Scientist: The target is an Immunity protein 35 domain-containing protein from Oxalobacteraceae, and the binder is a nanobody. Both are numbered sequentially along the chains shown.

Target sequence: MSPINDSSALKLAEAKVRELGAACGDEFEIFGEETQEIEQGWVFFYNSADYVRTRNPLSALAGNGPLLVLRDGRIAVLSTSVSWQEAVIQVPHAETGWVA

Starting binder, the first baseline: QVQLVESGGGSVQAGGSLRLSCAASGSTLSSYNMAWFRQAPGKGREGVAVIERDGTSEDAVKGRFTISQDNAKNTLYLQMNSLKPEDTAMYYCAATSSSGSSALLFFSYYYEYWGQGTQVTVSS

Every structure and every effect on binding we discuss is computed by a structure prediction model, not measured in a laboratory. First round: Gly100 to Tyr, in the binder's CDR3 loop. Does this edit weaken the interaction between binder and target?

Colleague: Yes, it is predicted to weaken it, so the baseline stays. Gly100 makes only slight contact with the target's Glu34, and the model finds no placement for Tyr100 that it trusts. Tyr is far bulkier than Gly, so crowding is a plausible reason, though only an inference.

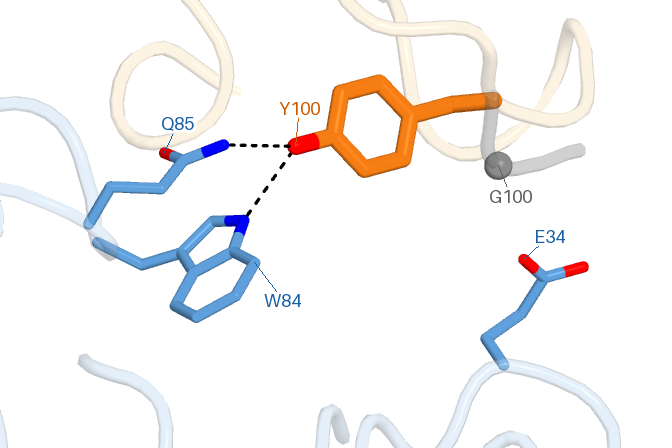
Close-up of Gly100 to Tyr, with the old side chain gray, the new one orange, and the target's Glu34, Trp84 and Gln85 blue. Throughout, dashed lines are the polar contacts of just the one model drawn; the text goes by what most predictions agree on, which may be fewer bonds.

Scientist: Next, Tyr109 to His, also in CDR3. Is this variant predicted to be the better binder?

Colleague: No, it is predicted to be much worse, and the baseline is unchanged. Tyr109 packs against the target's Phe45, Pro66 and Thr80, while its backbone hydrogen-bonds with the backbone of the target's Trp84. His109 gets no reliable position. His has a smaller, more polar ring, which probably suits this largely greasy contact less well.

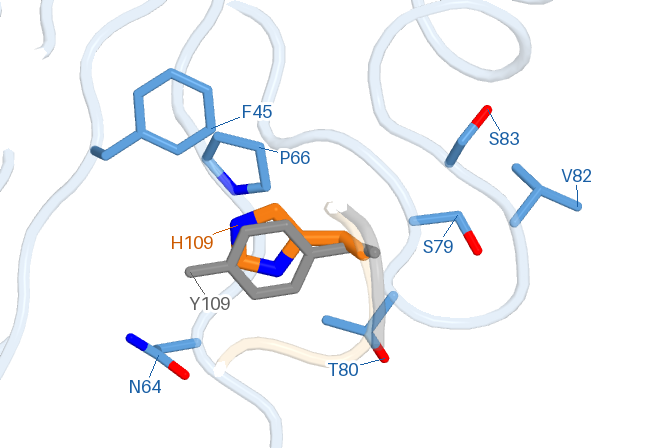
Close-up of Tyr109 to His, with the target's Phe45, Pro66, Thr80 and neighboring residues.

Scientist: One position earlier in the loop, Ser108 to Lys. Does it leave the binder holding the target better or worse than the baseline?

Colleague: Much worse, according to the prediction, so it is dropped. Ser108 lightly contacts the target's Thr80, and the model can't settle where Lys108 goes. A long, charged side chain replaces a small, neutral one, and that may be hard to accommodate here.

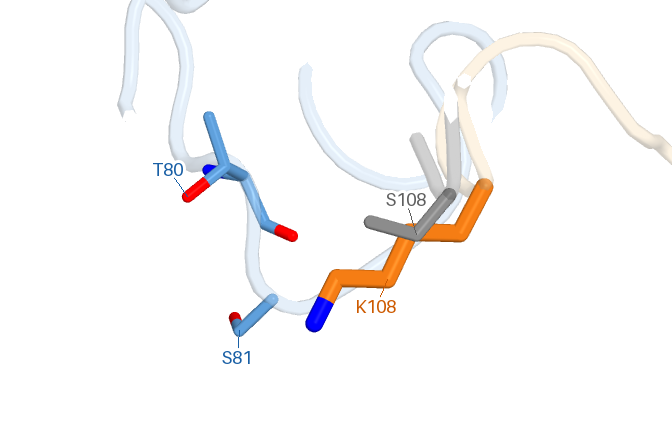
Close-up of Ser108 to Lys, with the target's Thr80 and Ser81.

Scientist: Now Ala103 to Leu, in the same loop. Would it likely compromise the binder's hold on the target?

Colleague: Unlikely; the hold is predicted to tighten by a large margin, and Leu103 joins the baseline. Ala103 already packs on the target's Phe31 and Arg55, and its backbone hydrogen-bonds to Tyr51. Leu103 keeps all of that and reaches Glu34 too. Elsewhere, the binder's Glu58 and Phe106 now pack on the target's Pro57 and Lys62 on Leu58, while Tyr110 loses Trp84. The larger greasy side chain probably fills space that Ala leaves open.

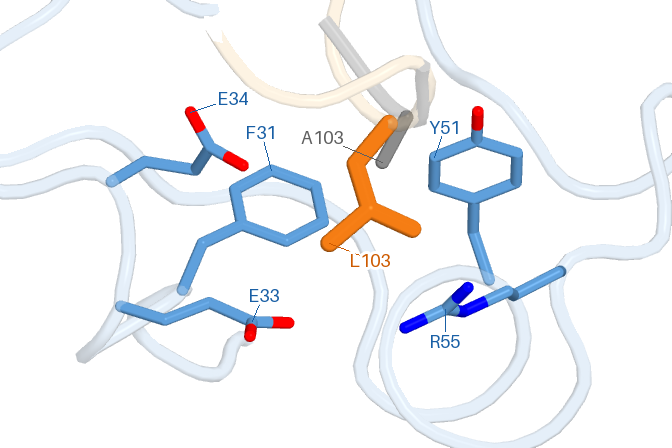
Close-up of Ala103 to Leu, with the target's Phe31, Glu33, Glu34, Tyr51 and Arg55.

Scientist: Two edits together: Phe107 to Ile and Tyr111 to Ser, both in CDR3. Weaker or stronger?

Colleague: Much weaker, by the model's estimate, so neither is kept. In the baseline, Phe107 packs on the target's Phe31, Asn47, Tyr51 and Ala60, whereas Tyr111 only grazes Ser83. Neither replacement is placed with confidence. Both edits remove an aromatic ring, which may matter, but the pair can't tell us which one does the damage.

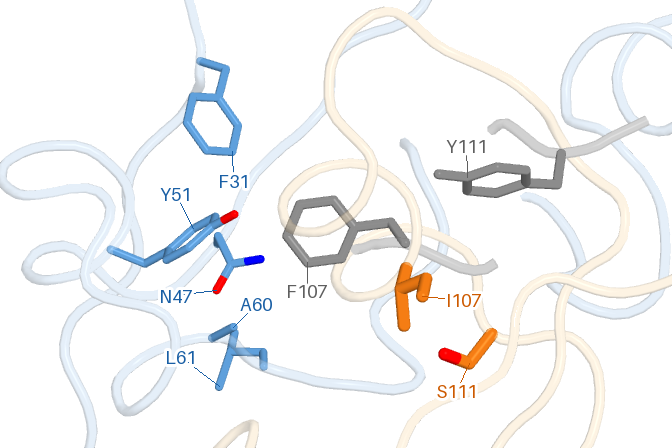
Close-up of the Phe107 to Ile and Tyr111 to Ser variant, with the target's Phe31, Asn47, Tyr51, Ala60 and Leu61.

Scientist: Another pair: Tyr109 to Leu with Tyr111 to Ser. I would like to ask, if you don't mind, whether that is bad news for binding.

Colleague: Yes, bad news: a large predicted loss, and the baseline stands. Tyr109 now packs on the target's Trp84 as well as Phe45, Pro66 and Thr80, and keeps its backbone pairing with Trp84. The model offers no dependable position for Leu109 or Ser111. Leu is greasy but has no ring, so greasiness alone may not be enough at 109. Ser111 could share the blame.

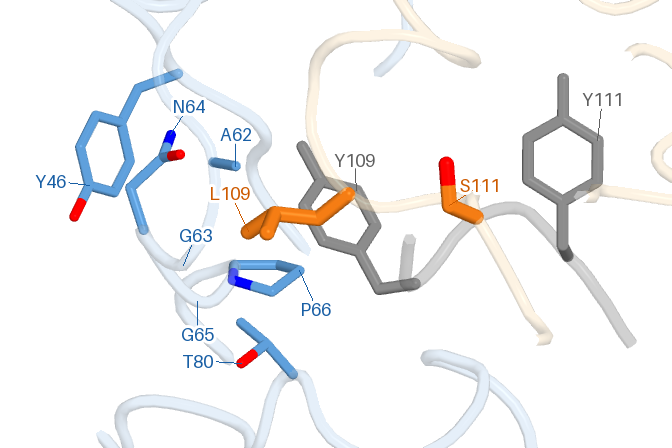
Close-up of the Tyr109 to Leu and Tyr111 to Ser variant, with the target's Tyr46, Ala62, Gly63, Asn64, Gly65, Pro66 and Thr80.

Scientist: Then Leu104 to Phe plus Ser108 to Asn, again in CDR3. Do these edits weaken the interaction?

Colleague: Yes, the prediction is a much weaker interaction, so both are left out. Leu104 packs on the target's Phe31 and Phe45, and the side chain of Ser108 hydrogen-bonds to the backbone of Thr80. Neither new residue is modelled with confidence. Both are larger than what they replace, so a poor fit is possible, at one position or both.

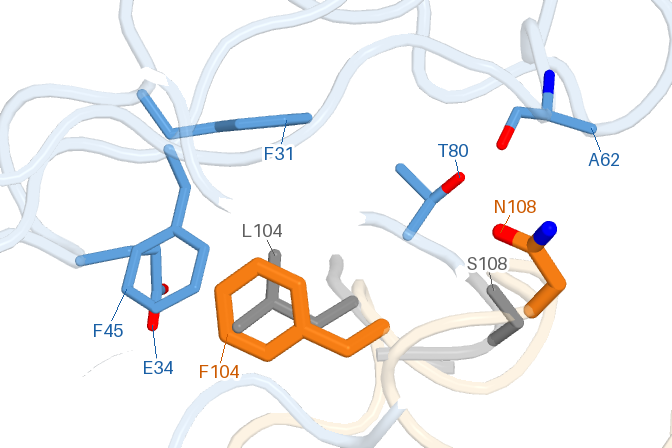
Close-up of the Leu104 to Phe and Ser108 to Asn variant, with the target's Phe31, Glu34, Phe45, Ala62 and Thr80.

Scientist: Tyr109 to His comes up again, this time with Leu103 in the baseline. Is it predicted to be the better binder now?

Colleague: No, it is again predicted to be much worse, and Tyr109 stays. The contacts at stake are Phe45, Pro66, Thr80 and Trp84 on the target, and His109 still has no position the model trusts. The improved neighbor at 103 doesn't rescue it, which fits the idea that the larger Tyr ring is the better match.

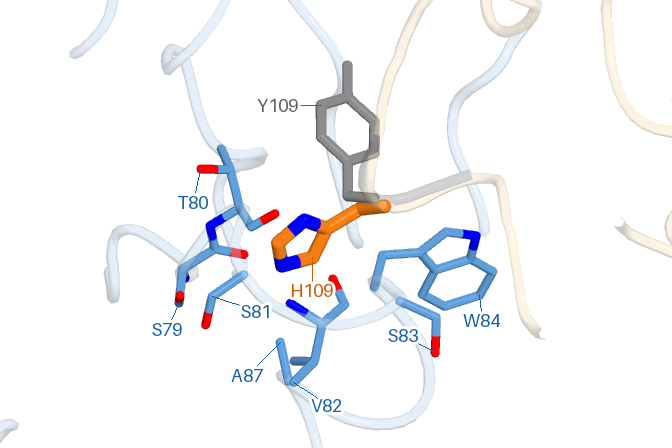
Close-up of Tyr109 to His, laid onto the earlier design's pose, with the target's Ser79 to Trp84 and Ala87.

Scientist: What about Ser108 to Asn with Tyr109 to Trp? Better or worse than the baseline?

Colleague: Worse, in the model's ranking, so the baseline holds. Trp109 keeps the target's Phe45, Pro66 and Thr80 and the backbone pairing with Trp84, but no longer packs on Trp84; the binder's Tyr110 does so instead. Asn108 makes no steady contact, so the hydrogen bond from Ser108 to Thr80 is gone. That loss may contribute, but the edits came together. Leu103 gains Tyr51 and Phe107 gains Ala62, while Phe107 loses Phe31 and Glu58 loses Pro57.

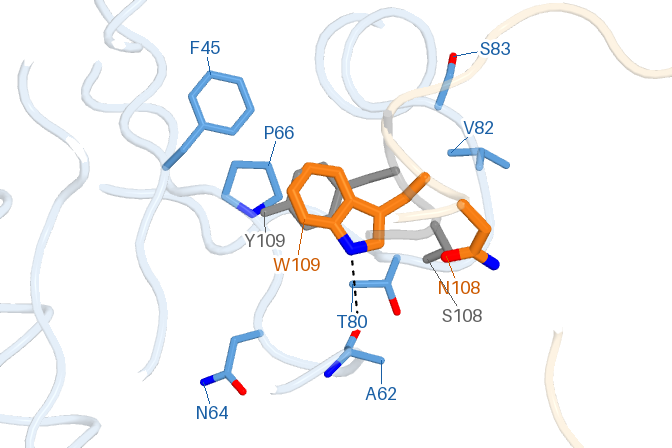
Close-up of the Ser108 to Asn and Tyr109 to Trp variant, with the target's Phe45, Ala62, Asn64, Pro66, Thr80, Val82 and Ser83.

Scientist: Leu104 to Ser, on its own. Would it likely compromise the binder's hold?

Colleague: Yes, very likely: the predicted loss is large, and Leu104 remains. It packs between binder and target on Phe31 and Phe45, and Ser104 has no confident placement. Swapping a greasy side chain for a small polar one beside two aromatic residues probably gives up useful packing.

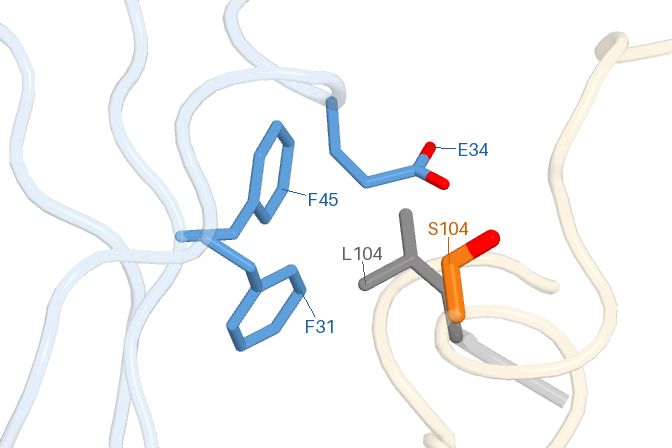
Close-up of Leu104 to Ser, with the target's Phe31, Glu34 and Phe45.

Scientist: Tyr109 to Gln, also alone. Weaker or stronger?

Colleague: Much weaker, as predicted, so it isn't carried forward. Tyr109 has the same packing on Phe45, Pro66, Thr80 and Trp84 to lose, and Gln109 can't be placed reliably. Gln is polar and has no ring, which likely makes it a poor stand-in.

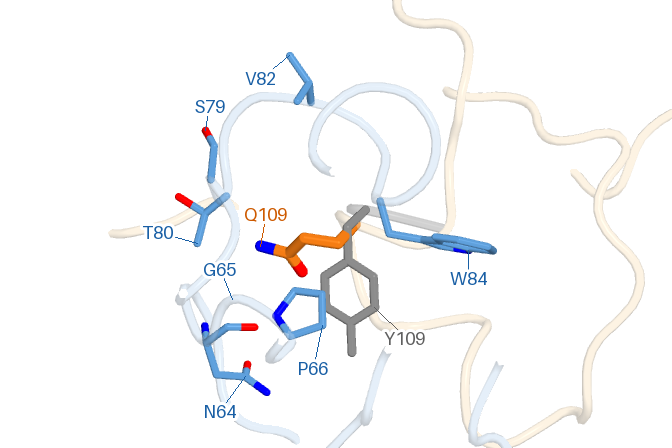
Close-up of Tyr109 to Gln, with the target's Asn64, Gly65, Pro66, Ser79, Thr80, Val82 and Trp84.

Scientist: Phe107 to Leu, without any edit at 111. Is that bad news for binding?

Colleague: No, it's good news: binding is predicted to improve, and Leu107 enters the baseline. The contacts don't readily explain it. Phe107 packs on the target's Phe31, Asn47, Tyr51 and Ala60, whereas Leu107 keeps only Phe31. Leu103 does pick up Tyr51. Perhaps the smaller greasy side chain simply fits with less strain.

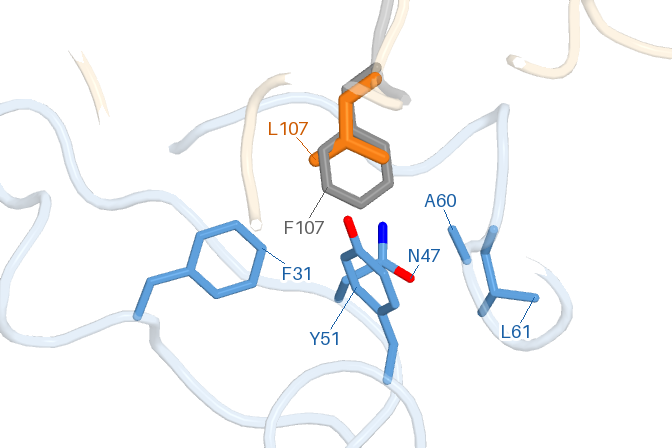
Close-up of Phe107 to Leu, with the target's Phe31, Asn47, Tyr51, Ala60 and Leu61.

Scientist: With Leu107 in place, try Leu104 to Arg and Tyr111 to Gln. Do they weaken the interaction?

Colleague: Yes, the model predicts a much weaker one, and the baseline is unchanged. Leu104 packs on the target's Phe31, Glu34 and Phe45; Tyr111 only brushes Ser83. Neither replacement has a trusted position. Arg could in principle attract the negative Glu34, but any such gain evidently doesn't offset the rest of the change. Placing a charge beside two aromatic residues is a likely cost, though Gln111 may add its own.

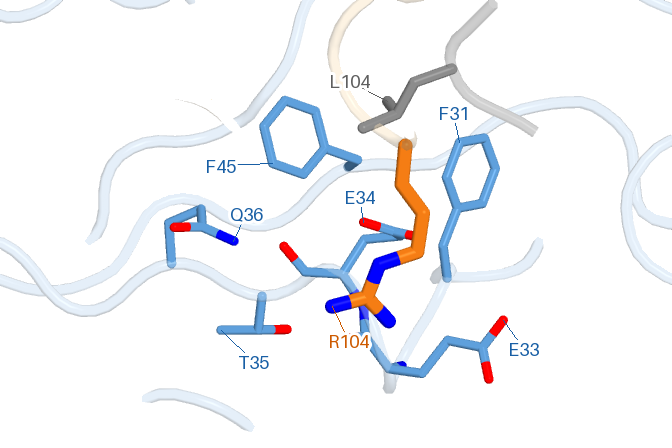
Close-up of Leu104 to Arg, laid onto the earlier design's pose, with the target's Phe31, Glu33, Glu34, Thr35, Gln36 and Phe45.

Scientist: Tyr109 to His once more, now beside Leu107. Is this variant predicted to be the better binder?

Colleague: No, it is predicted to be worse, though the drop is less severe than before, and Tyr109 stays. This time His109 is placed, and it keeps every listed contact: Phe45, Pro66, Thr80 and the backbone pairing with Trp84. The contact list therefore doesn't explain the loss. His being smaller and more polar than Tyr remains a reasonable guess.

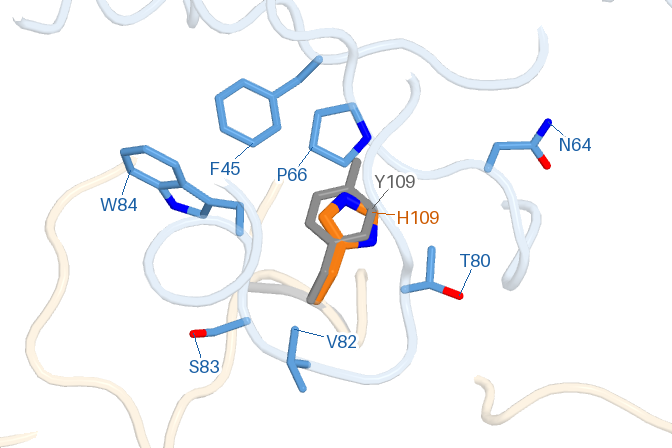
Close-up of Tyr109 to His, with the target's Phe45, Asn64, Pro66, Thr80, Val82, Ser83 and Trp84.

Scientist: Next, Glu58 to Gln in CDR2 together with Leu104 to Phe in CDR3. Better or worse than the baseline?

Colleague: Better, by prediction, so both are carried forward. Phe104 packs on the same target residues as Leu104: Phe31, Glu34 and Phe45. Gln58 touches Pro57 more lightly than Glu58 did, and the binder's Ser101 loses its hydrogen bonds to Glu34. The gain may come from an aromatic ring meeting Phe31 and Phe45, or from removing a negative charge at 58. The pair doesn't separate them.

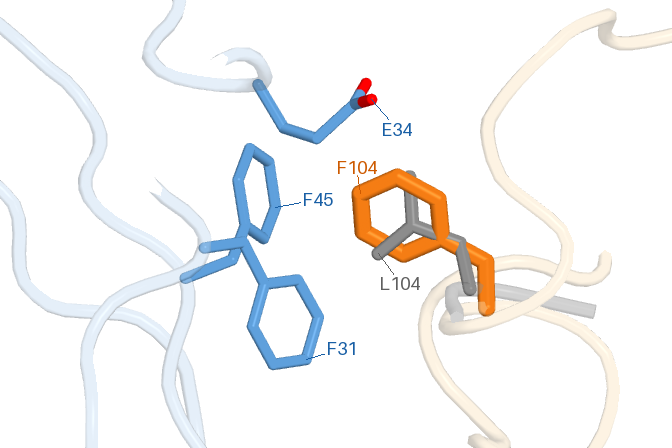
Close-up of Leu104 to Phe, with the target's Phe31, Glu34 and Phe45.

Scientist: From there, Gln58 to Phe with Tyr109 to Asn. Would they likely compromise the hold?

Colleague: Yes, a large loss is predicted, and both are rejected. Gln58 makes only light contact with Pro57, while Tyr109 packs on the target's Phe45, Pro66, Thr80, Ser83 and Trp84. Neither new residue is confidently placed. Losing the Tyr ring probably hurts, in keeping with the other edits at 109, but Phe58 can't be cleared.

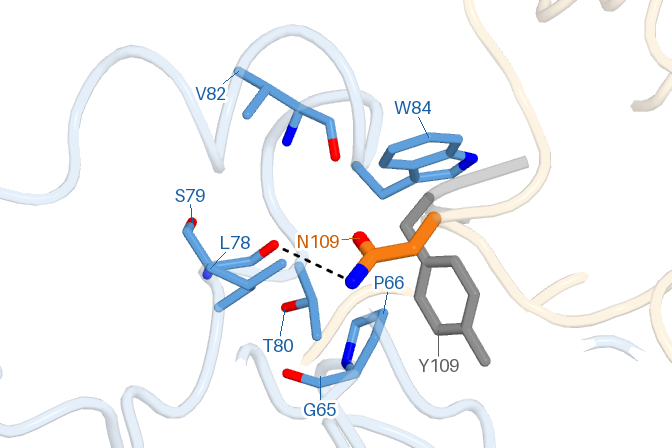
Close-up of Tyr109 to Asn, with the target's Gly65, Pro66, Leu78, Ser79, Thr80, Val82 and Trp84.

Scientist: So which design is the overall best?

Colleague: The current baseline, with Gln58, Leu103, Phe104 and Leu107. It is predicted to bind much better than the start, with a confidently modelled interface, though whether it really binds is unknown.

Best design: QVQLVESGGGSVQAGGSLRLSCAASGSTLSSYNMAWFRQAPGKGREGVAVIERDGTSQDAVKGRFTISQDNAKNTLYLQMNSLKPEDTAMYYCAATSSSGSSLFLFLSYYYEYWGQGTQVTVSS

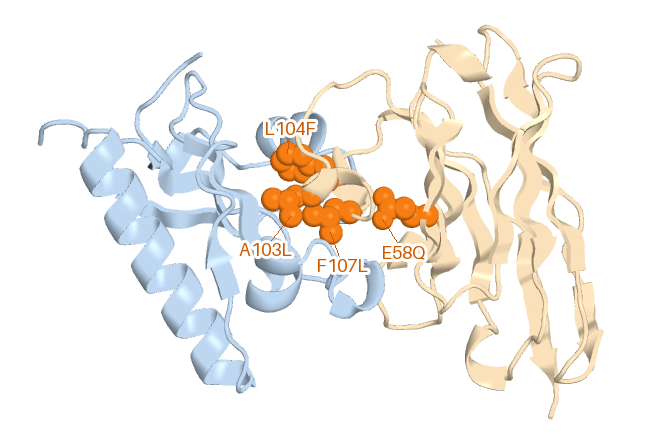
The whole final complex, with the target pale blue, the binder pale orange, and the side chains that differ from the start as orange spheres.

Scientist: What does this target want from a binder, then?

Colleague: The predictions favor a largely greasy CDR3 with a few well-placed polar contacts. Position 109 wants Tyr, set against Phe45, Pro66, Thr80 and Trp84. His is predicted to lose every time, and so is Gln; Leu, Trp and Asn also lose, but only alongside other edits.

Position 103 favors Leu over Ala, against Phe31, Tyr51 and Arg55. Position 104 needs a greasy side chain facing Phe31 and Phe45: Ser fails alone and Arg fails in a pair. Phe is in one winning pair and one losing pair, so its value may depend on its companions. Position 107 favors Leu over Phe, while Ile is tested only together with Ser111.

Position 108 is best left as Ser, which can hydrogen-bond to the backbone of Thr80. Lys is predicted to do much worse, and Asn appears only in losing pairs. Keep Gly at 100 rather than a bulky Tyr. The evidence is thinnest at 58 and 111, where every edit came with another, so Gln58 and Tyr111 are sensible defaults, not proven needs.